# Reading a minibinder's interface with a pterin dehydratase

Let's begin with the starting design, an 85-residue minibinder that lays a helix, a loop and a strand against a putative pterin-4-alpha-carbinolamine dehydratase from Corynebacterium tapiri.

The target sequence, possibly one domain of the protein, is: MPPRLRGMTAEDLGAFEEVDGLLVADFETTDFNQGVKFVVAIGEAADKADHHPDVLLAYNSVTVTLKSHDVDAITSRDHRMARTITELHSAL

The starting binder is: MSARERRALERALEEAVREVRQRFAGADPSQVEAVVELLELLAERLAEGRPSFQVRAVLVHPDGRRSRVHILLRADGDGPEIEVR

Predicted structure:
């Protein structure tokens, strides 16, 4: 569930933006190896949440796309995953 | 997974690694080896019964040309598959 604790608009997407029913983020990385580490961390978080994004790895960025398979809509799982991935990137 | 399925996955992984190294021999070697490590990681996840995880990678050659690798691991149907494009 997305937290609506103090938020009037309690959507906390971190680095993600909503585009055509998808959440998309383009994360900057220093090199390809940092990108691989980030992708690995994303995979571990995705396993825990049982929600796996699409990932594009480039030499200086990782682009992540989230969508819900079952309802073709953004859900609370997407919001939680977006925040988790944003935090994983900042911890690189 | 069964012993037969694990053997098939190992064979598919070896073929995918060979294909990546062959197709992208001109790319930055550190990027190629990083993709190989990623392939090995994703294959091990599949062998452990973890969900599919699709990753695309873009490798850069010394001349600036870019190559795209689409890593697609499938565990449904006839067993595990690894696809490199």
């Amino acid at each position: 569930m997305p937290p609506r604790l103090r938020g009037m608009t309690a959507e906390d997407l971190g680095a993600f933006e909503e585009v055509d029913g998808l959440l998309v983020a383009d994360f900057e990385t220093t090199d390809f190896n940092q990108g691989v580490k980030f992708v690995v961390a994303i995979g571990e978080a995705a396993d825990k949440a049982d929600h796996h994004p699409d990932v594009l790895l480039a030499y200086n960025s990782v682009t992540v796309t989230l969508k819900s398979h079952d309802v073709d809509a953004i859900t609370s799982r997407d919001h939680r995953m977006a925040r988790t991935i944003t935090e994983l990137h900042s911890a690189l | 997974m069964s012993a037969r399925e694990r053997r098939a996955l190992e064979r598919a992984l070896e073929e995918a690694v060979r294909e990546v190294r062959q197709r992208f021999a001109g790319a930055d070697p550190s990027q190629v080896e990083a993709v190989v490590e990623l392939l090995e990681l994703l294959a091990e996840r599949l062998a452990e019964g973890r969900p599919s995880f699709q990753v695309r990678a873009v490798l850069v050659h010394p001349d600036g040309r870019r190559s795209r690798v689409h890593i697609l691991l499938r565990a449904d149907g006839d067993g595990p598959e690894i696809e490199v494009r």

On the binder's second helix, Q31, A34 and V35 gather around the target's F32, and L41 meets the target's V40. The binder's R45 and R50 face acidic residues, and its loop residue F53 sits among the target's V39, G43, H52 and V55. The binder's first strand then runs alongside a target strand, joined by backbone hydrogen bonds.

Every structure and binding outcome here is computed, and nothing has been measured. Each design mutates the current lead, which at first is this starting binder.

## 1. L38Y/P51K

The L38Y/P51K variant is predicted to bind far less tightly than the current lead. In the lead, helix residue L38 grazes the target's V39 and L57, while P51, in the loop, rests against the target's H52. The variant has no reliable placement, so we cannot read its new contacts. Tyrosine may crowd the helix, or lysine may loosen a loop that proline holds stiff.

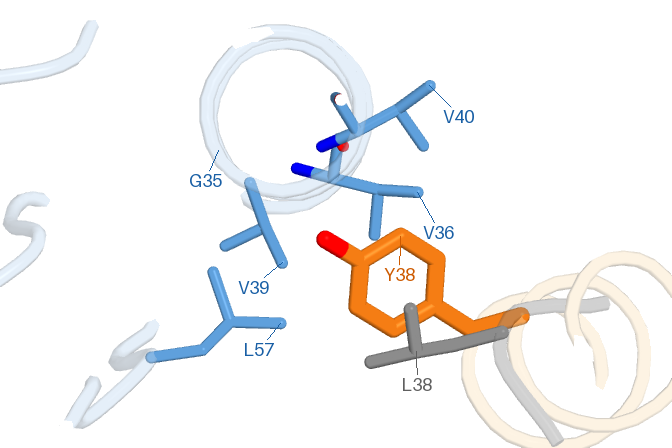
L38Y is overlaid on the earlier design's pose near target V36, V39, V40 and L57, with the old side chain gray, the new one orange and target residues blue. Dashes in these pictures mark polar contacts in a single prediction; a bond that most other predictions lack is treated as absent in the text.

## 2. R56Y/A57L

With R56Y/A57L, predicted binding comes out much weaker than for the current lead. Both positions lie on the pairing strand: R56 hydrogen-bonds through its backbone to the target's V55 and L57, and A57 touches that same leucine. The mutated complex is too uncertain to inspect. Tyrosine can make the same backbone bonds, so I suspect bulk, perhaps a leucine where only a methyl group fits.

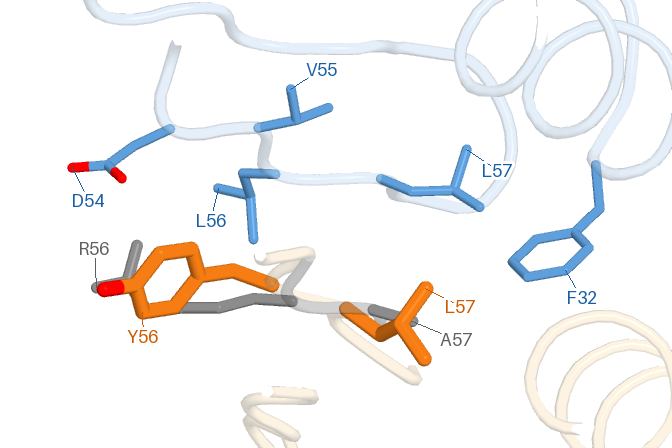
R56Y/A57L is shown with target F32, D54, V55, L56 and L57.

## 3. R45A/R50N

Carrying R45A/R50N, the modelled complex appears far less stable than the current lead. R45, on the helix, forms a salt bridge with the target's D47, and R50, in the loop, pairs with both E44 and D47 there. Alanine and asparagine are shorter and uncharged, and no dependable pose emerges. Leaving this acidic patch without its positive partners is a plausible cause.

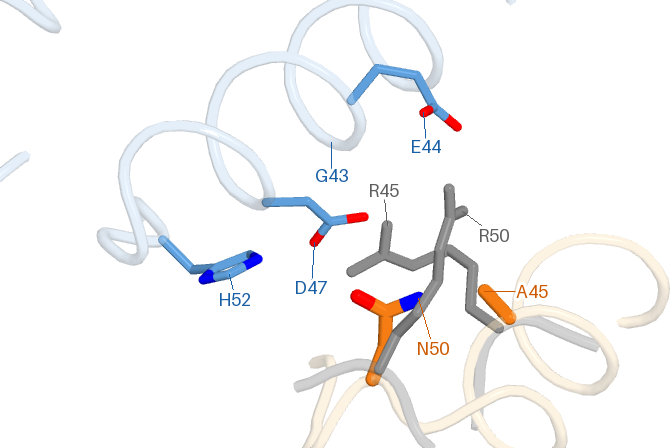
R45A/R50N is overlaid on the earlier design's pose beside target G43, E44, D47 and H52.

## 4. R45M/F53S

The R45M/F53S variant should, by prediction, bind far more weakly than the current lead. Methionine keeps much of arginine's length but cannot form its salt bridge to the target's D47. Serine gives up the ring that fills the space among the target's V39, G43, H52 and V55. Either loss could explain why the binder finds no clear position.

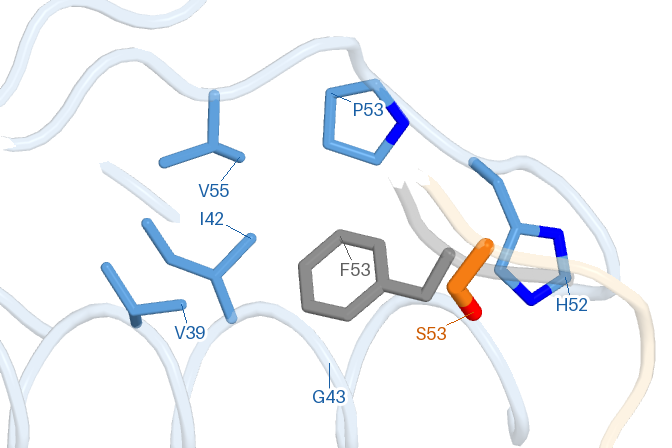
F53S is shown among target V39, I42, G43, H52, P53 and V55.

## 5. Q31F/R56K

With Q31F/R56K, computed binding falls well below that of the current lead. Q31 lies against the target's F32, where a second aromatic ring might seem a natural partner. On the strand, lysine preserves both the charge of R56 and the backbone groups that bond to the target. Yet the pose becomes unreliable, and the old contacts do not tell us why.

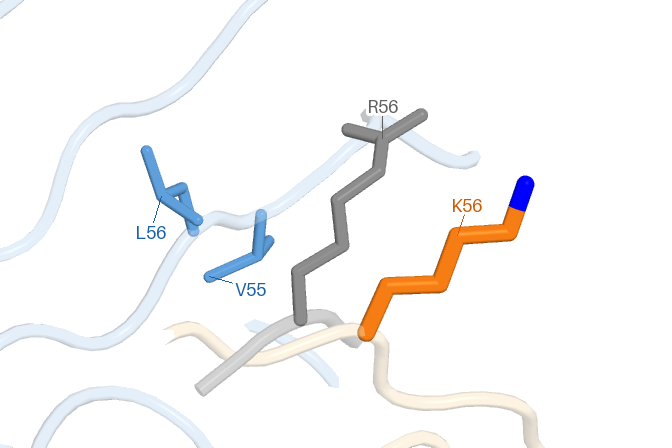
R56K is shown next to target V55 and L56.

## 6. Q31L/R50N/R66V

Carrying Q31L/R50N/R66V, the predicted complex looks much less stable than the current lead. Leucine removes the polar tip beside the target's F32, and asparagine again gives up the salt bridges to the target's E44 and D47. R66, on the binder's second strand, has no lasting contact with the target. Without a trustworthy structure, the lost charge at position 50 is only a suspect.

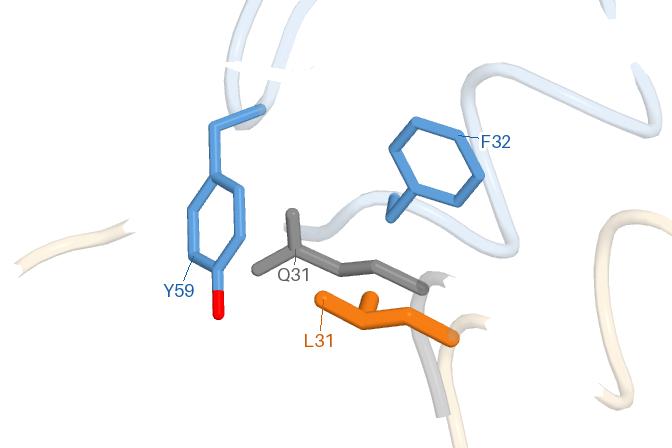
Q31L is shown beside target F32 and Y59.

## 7. Q31W/R50E

We expect the Q31W/R50E variant to bind far less tightly than the current lead, and it has no settled pose. Tryptophan puts a large ring system where glutamine meets the target's F32. Glutamate reverses the charge facing the target's E44 and D47, which probably turns attraction into repulsion, though we cannot separate the two effects.

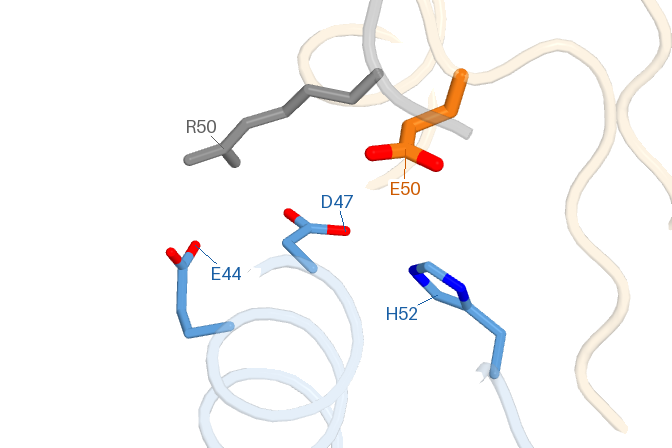
R50E is overlaid on the earlier design's pose near target E44, D47 and H52.

## 8. Q54Y/V58Y

With Q54Y/V58Y, predicted binding is again much weaker than for the current lead. Q54, at the end of the loop, only brushes the target's V55. V58, on the strand, bonds to the backbone of the target's L57 and touches its A58. The variant cannot be placed with confidence, perhaps because one or both tyrosines obstruct the pairing of the strands.

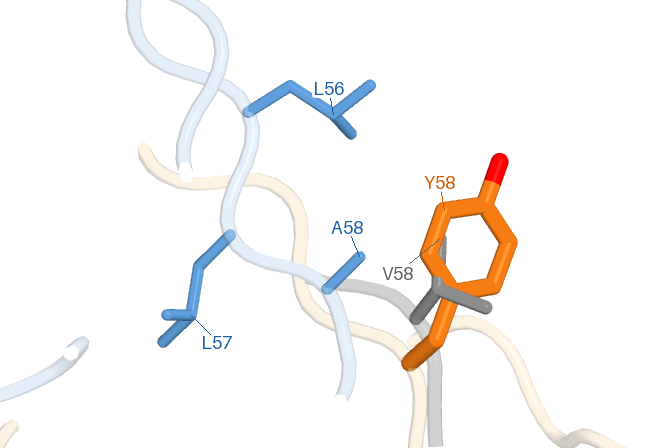
V58Y is shown alongside target L56, L57 and A58.

## 9. S52P/V58I

Carrying S52P/V58I, the modelled complex appears more stable than the current lead. Proline skims the target's H52 just as serine does, though it may stiffen the loop. Isoleucine keeps the backbone bond to the target's L57 and the contact with A58, and now also reaches the target's L56. It retains the branched shape that suits a strand while adding a carbon, which plausibly improves the fit. Either mutation could contribute, and we carry both forward as the new lead.

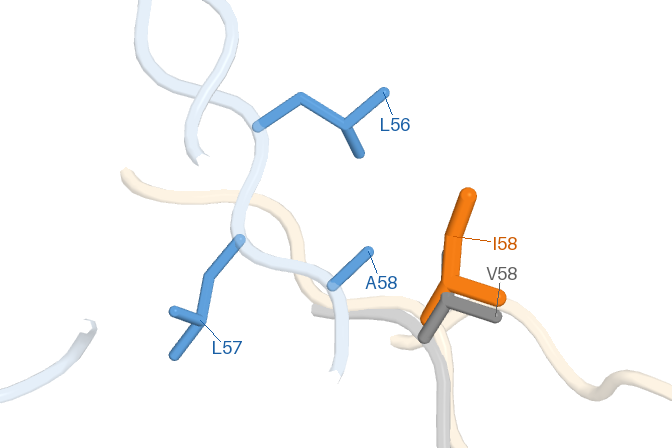
V58I is shown with target L56, L57 and A58.

## 10. F53M/I58V

The F53M/I58V variant is expected to bind much less tightly than the current lead. In this lead, F53 touches the target's I42 as well as V39, G43, H52 and V55. Methionine replaces that flat ring with a flexible chain, while valine shortens the side chain that reaches the target's L56. No convincing pose remains. Since the starting design docks with valine at 58, I lean toward the missing ring as the larger problem.

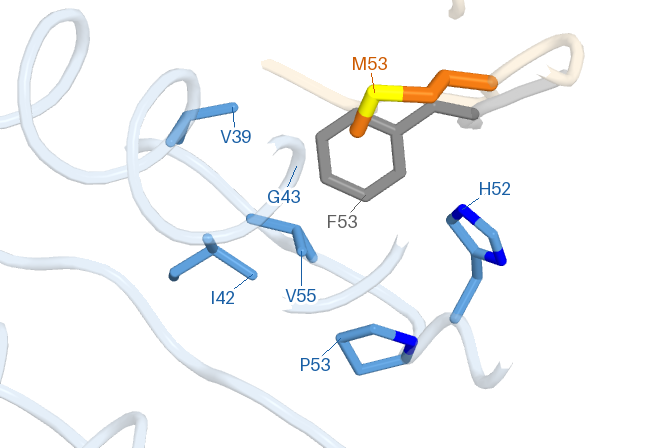
F53M is shown among target V39, I42, G43, H52, P53 and V55.

## 11. F53L/I58R

With F53L/I58R, computed binding comes out far weaker than for the current lead, and the placement is uncertain. Leucine is hydrophobic but offers less surface than phenylalanine to the pocket around the target's G43. Arginine brings a long, charged side chain to where isoleucine lies against the target's L56 and A58. Both nonpolar contacts may suffer.

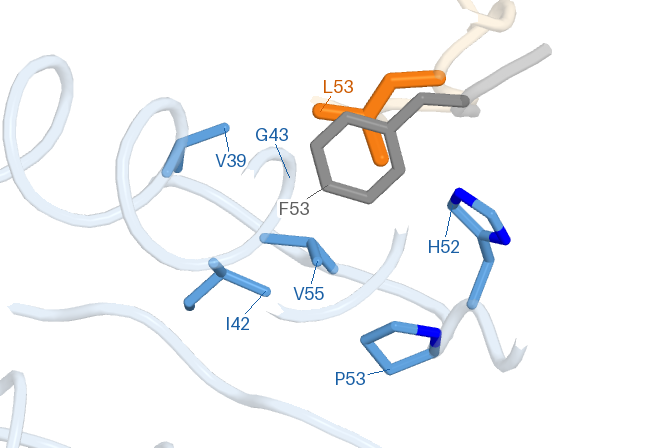
F53L is shown with target V39, I42, G43, H52, P53 and V55.

## 12. Q31F/Q54N/A57Q

Carrying Q31F/Q54N/A57Q, the predicted complex appears far less stable than the current lead. Q31 now contacts the target's F32 and Y59, Q54 lightly touches its P53 and V55, and A57 sits against its L57. We get no reliable view of the replacements. Glutamine at 57 may be too large and polar for that spot, which would fit design 2, but the other mutations cloud the picture.

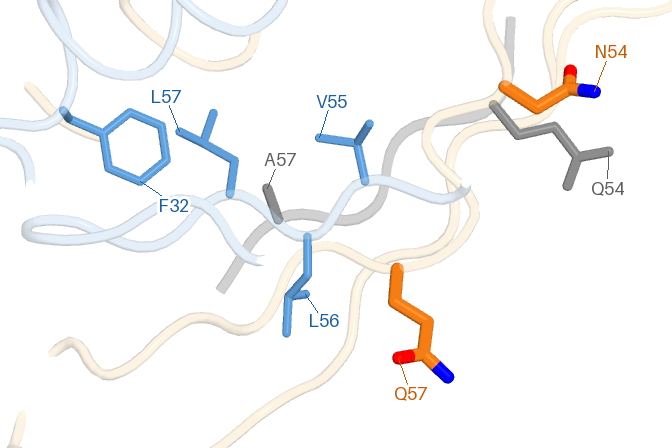
Q54N/A57Q is overlaid on the earlier design's pose near target F32, V55, L56 and L57.

## 13. Q31W/L41M

The Q31W/L41M variant should bind far less tightly than the current lead, according to the prediction. Both mutations are on the helix: tryptophan replaces the glutamine beside the target's F32 and Y59, and methionine replaces the leucine against its V40. The pose is again unresolved. Every hydrophobic replacement at 31 has fared badly, hinting that nearby aromatics are no guarantee of a fit, though none is tested alone.

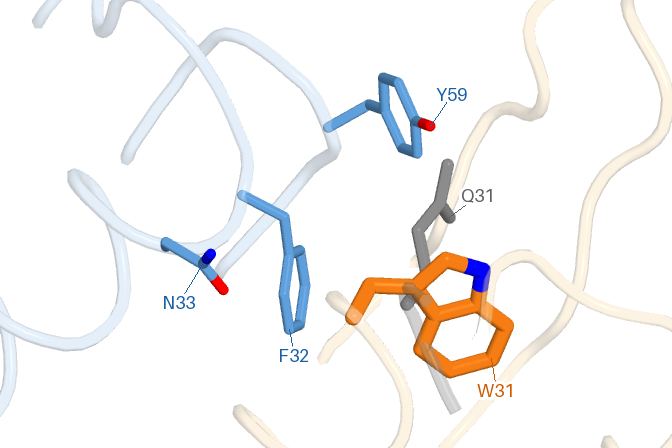
Q31W is shown beside target F32, N33 and Y59.

## 14. R50H/F53M

With R50H/F53M, predicted binding comes out weaker than for the current lead, and this time we can see the new contacts. Histidine still touches the target's D47, but a hydrogen bond replaces the salt bridge. Methionine keeps contact with the target's G43 while losing V39, I42, H52 and V55. So the binder can dock without the ring, apparently at the cost of a poorly filled pocket, and the weaker pairing with D47 may add to the loss.

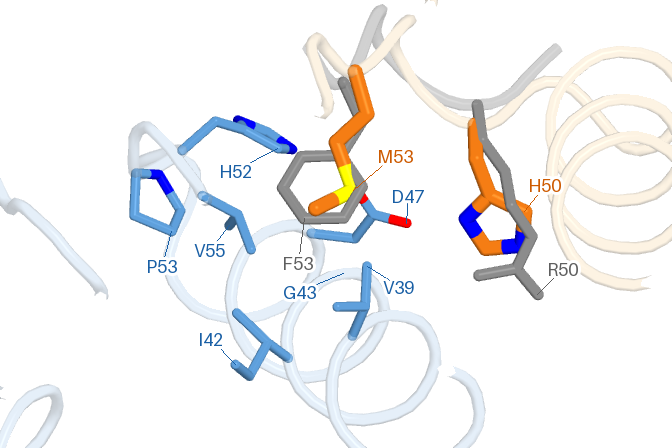
R50H/F53M is shown with target V39, I42, G43, D47, H52 and V55.

## 15. Q54R/R56Q/V60N

Carrying Q54R/R56Q/V60N, the modelled complex appears far more stable than the current lead. Where Q54 only brushes the target, arginine forms a salt bridge with the target's D54. Glutamine at 56 loses the contact with the target's L56 but keeps the backbone bonds to its V55 and L57. Further along the strand, N60 touches the target's Y59 more lightly than valine does. The new salt bridge is the likeliest source of the gain, though it is not isolated. All three mutations go forward in the new lead.

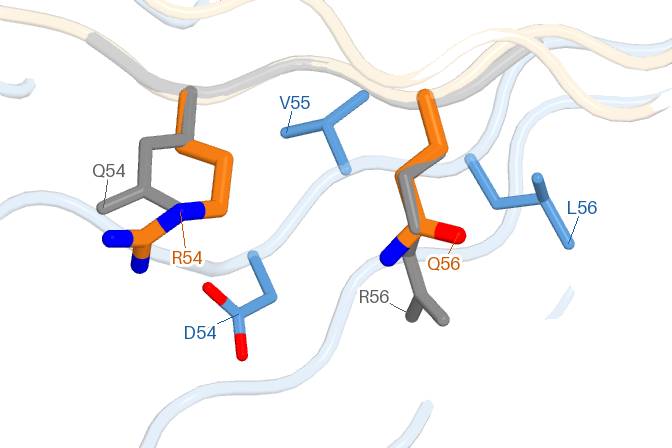
Q54R/R56Q is shown beside target D54, V55 and L56.

## 16. L41E/P52A/F53L

The L41E/P52A/F53L variant is predicted to bind less tightly than the current lead. Glutamate still meets the target's V40, though its charge is a poor match for valine, and alanine skims the target's H52 as proline does. Leucine at 53 retains only the target's G43, just as methionine does in design 14. The binder's L38 gains a contact with the target's V39, but that apparently cannot make up for the losses, of which the underfilled pocket is the most visible.

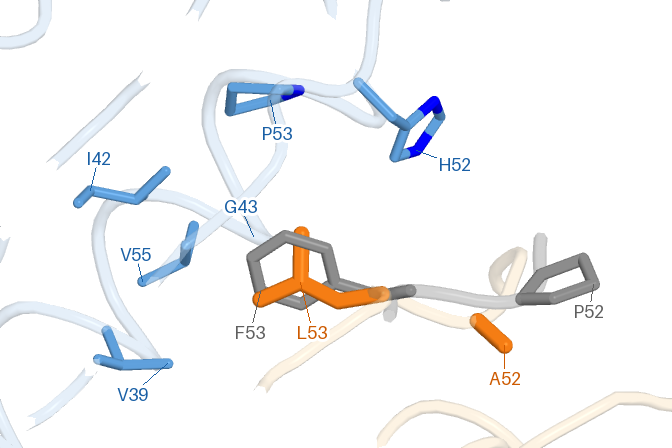
P52A/F53L is shown with target V39, I42, G43, H52, P53 and V55.

## What this target wants from a binder

The best design is design 15, which carries S52P/Q54R/R56Q/V58I/V60N relative to the start. It has a confidently modelled interface and far stronger predicted binding than the starting binder.

Its sequence is: MSARERRALERALEEAVREVRQRFAGADPSQVEAVVELLELLAERLAEGRPPFRVQAILNHPDGRRSRVHILLRADGDGPEIEVR

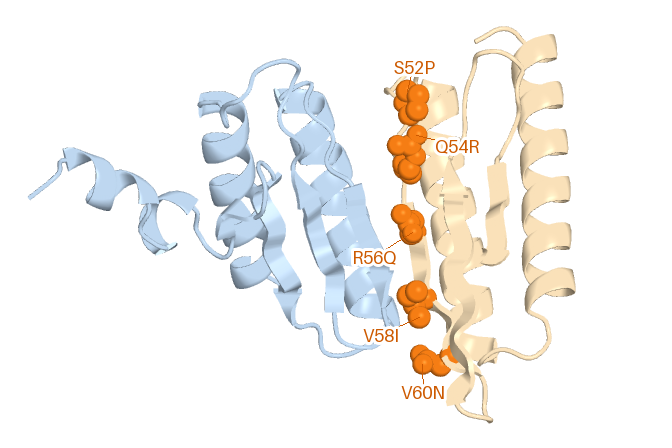
The whole final complex is shown with the target pale blue, the binder pale orange and the side chains that differ from the start as orange spheres.

The predictions favor phenylalanine at binder position 53, spanning the target's V39, I42, G43, H52 and V55. They favor positive charge facing the target's acids, with R45 and R50 at D47 and R54 at D54. Along the binder's strand, they favor intact backbone pairing at 56 and 58, a small side chain at 57, and isoleucine at 58 to reach the target's L56. Proline at 52 accompanies a gain, perhaps by steadying the loop. On the binder's helix, Q31, A34 and V35 cover the target's F32, joined by L59 from the strand, while L38 and L41 supply nonpolar contacts to the target's V36 and V40.

Because every design changes several positions, these preferences remain inferences. With that caution, the predictions favor avoiding smaller or nonaromatic residues at 53, neutral or acidic residues at 45 and 50, bulky side chains at 57, tyrosine or arginine at 58, and large hydrophobic replacements for Q31.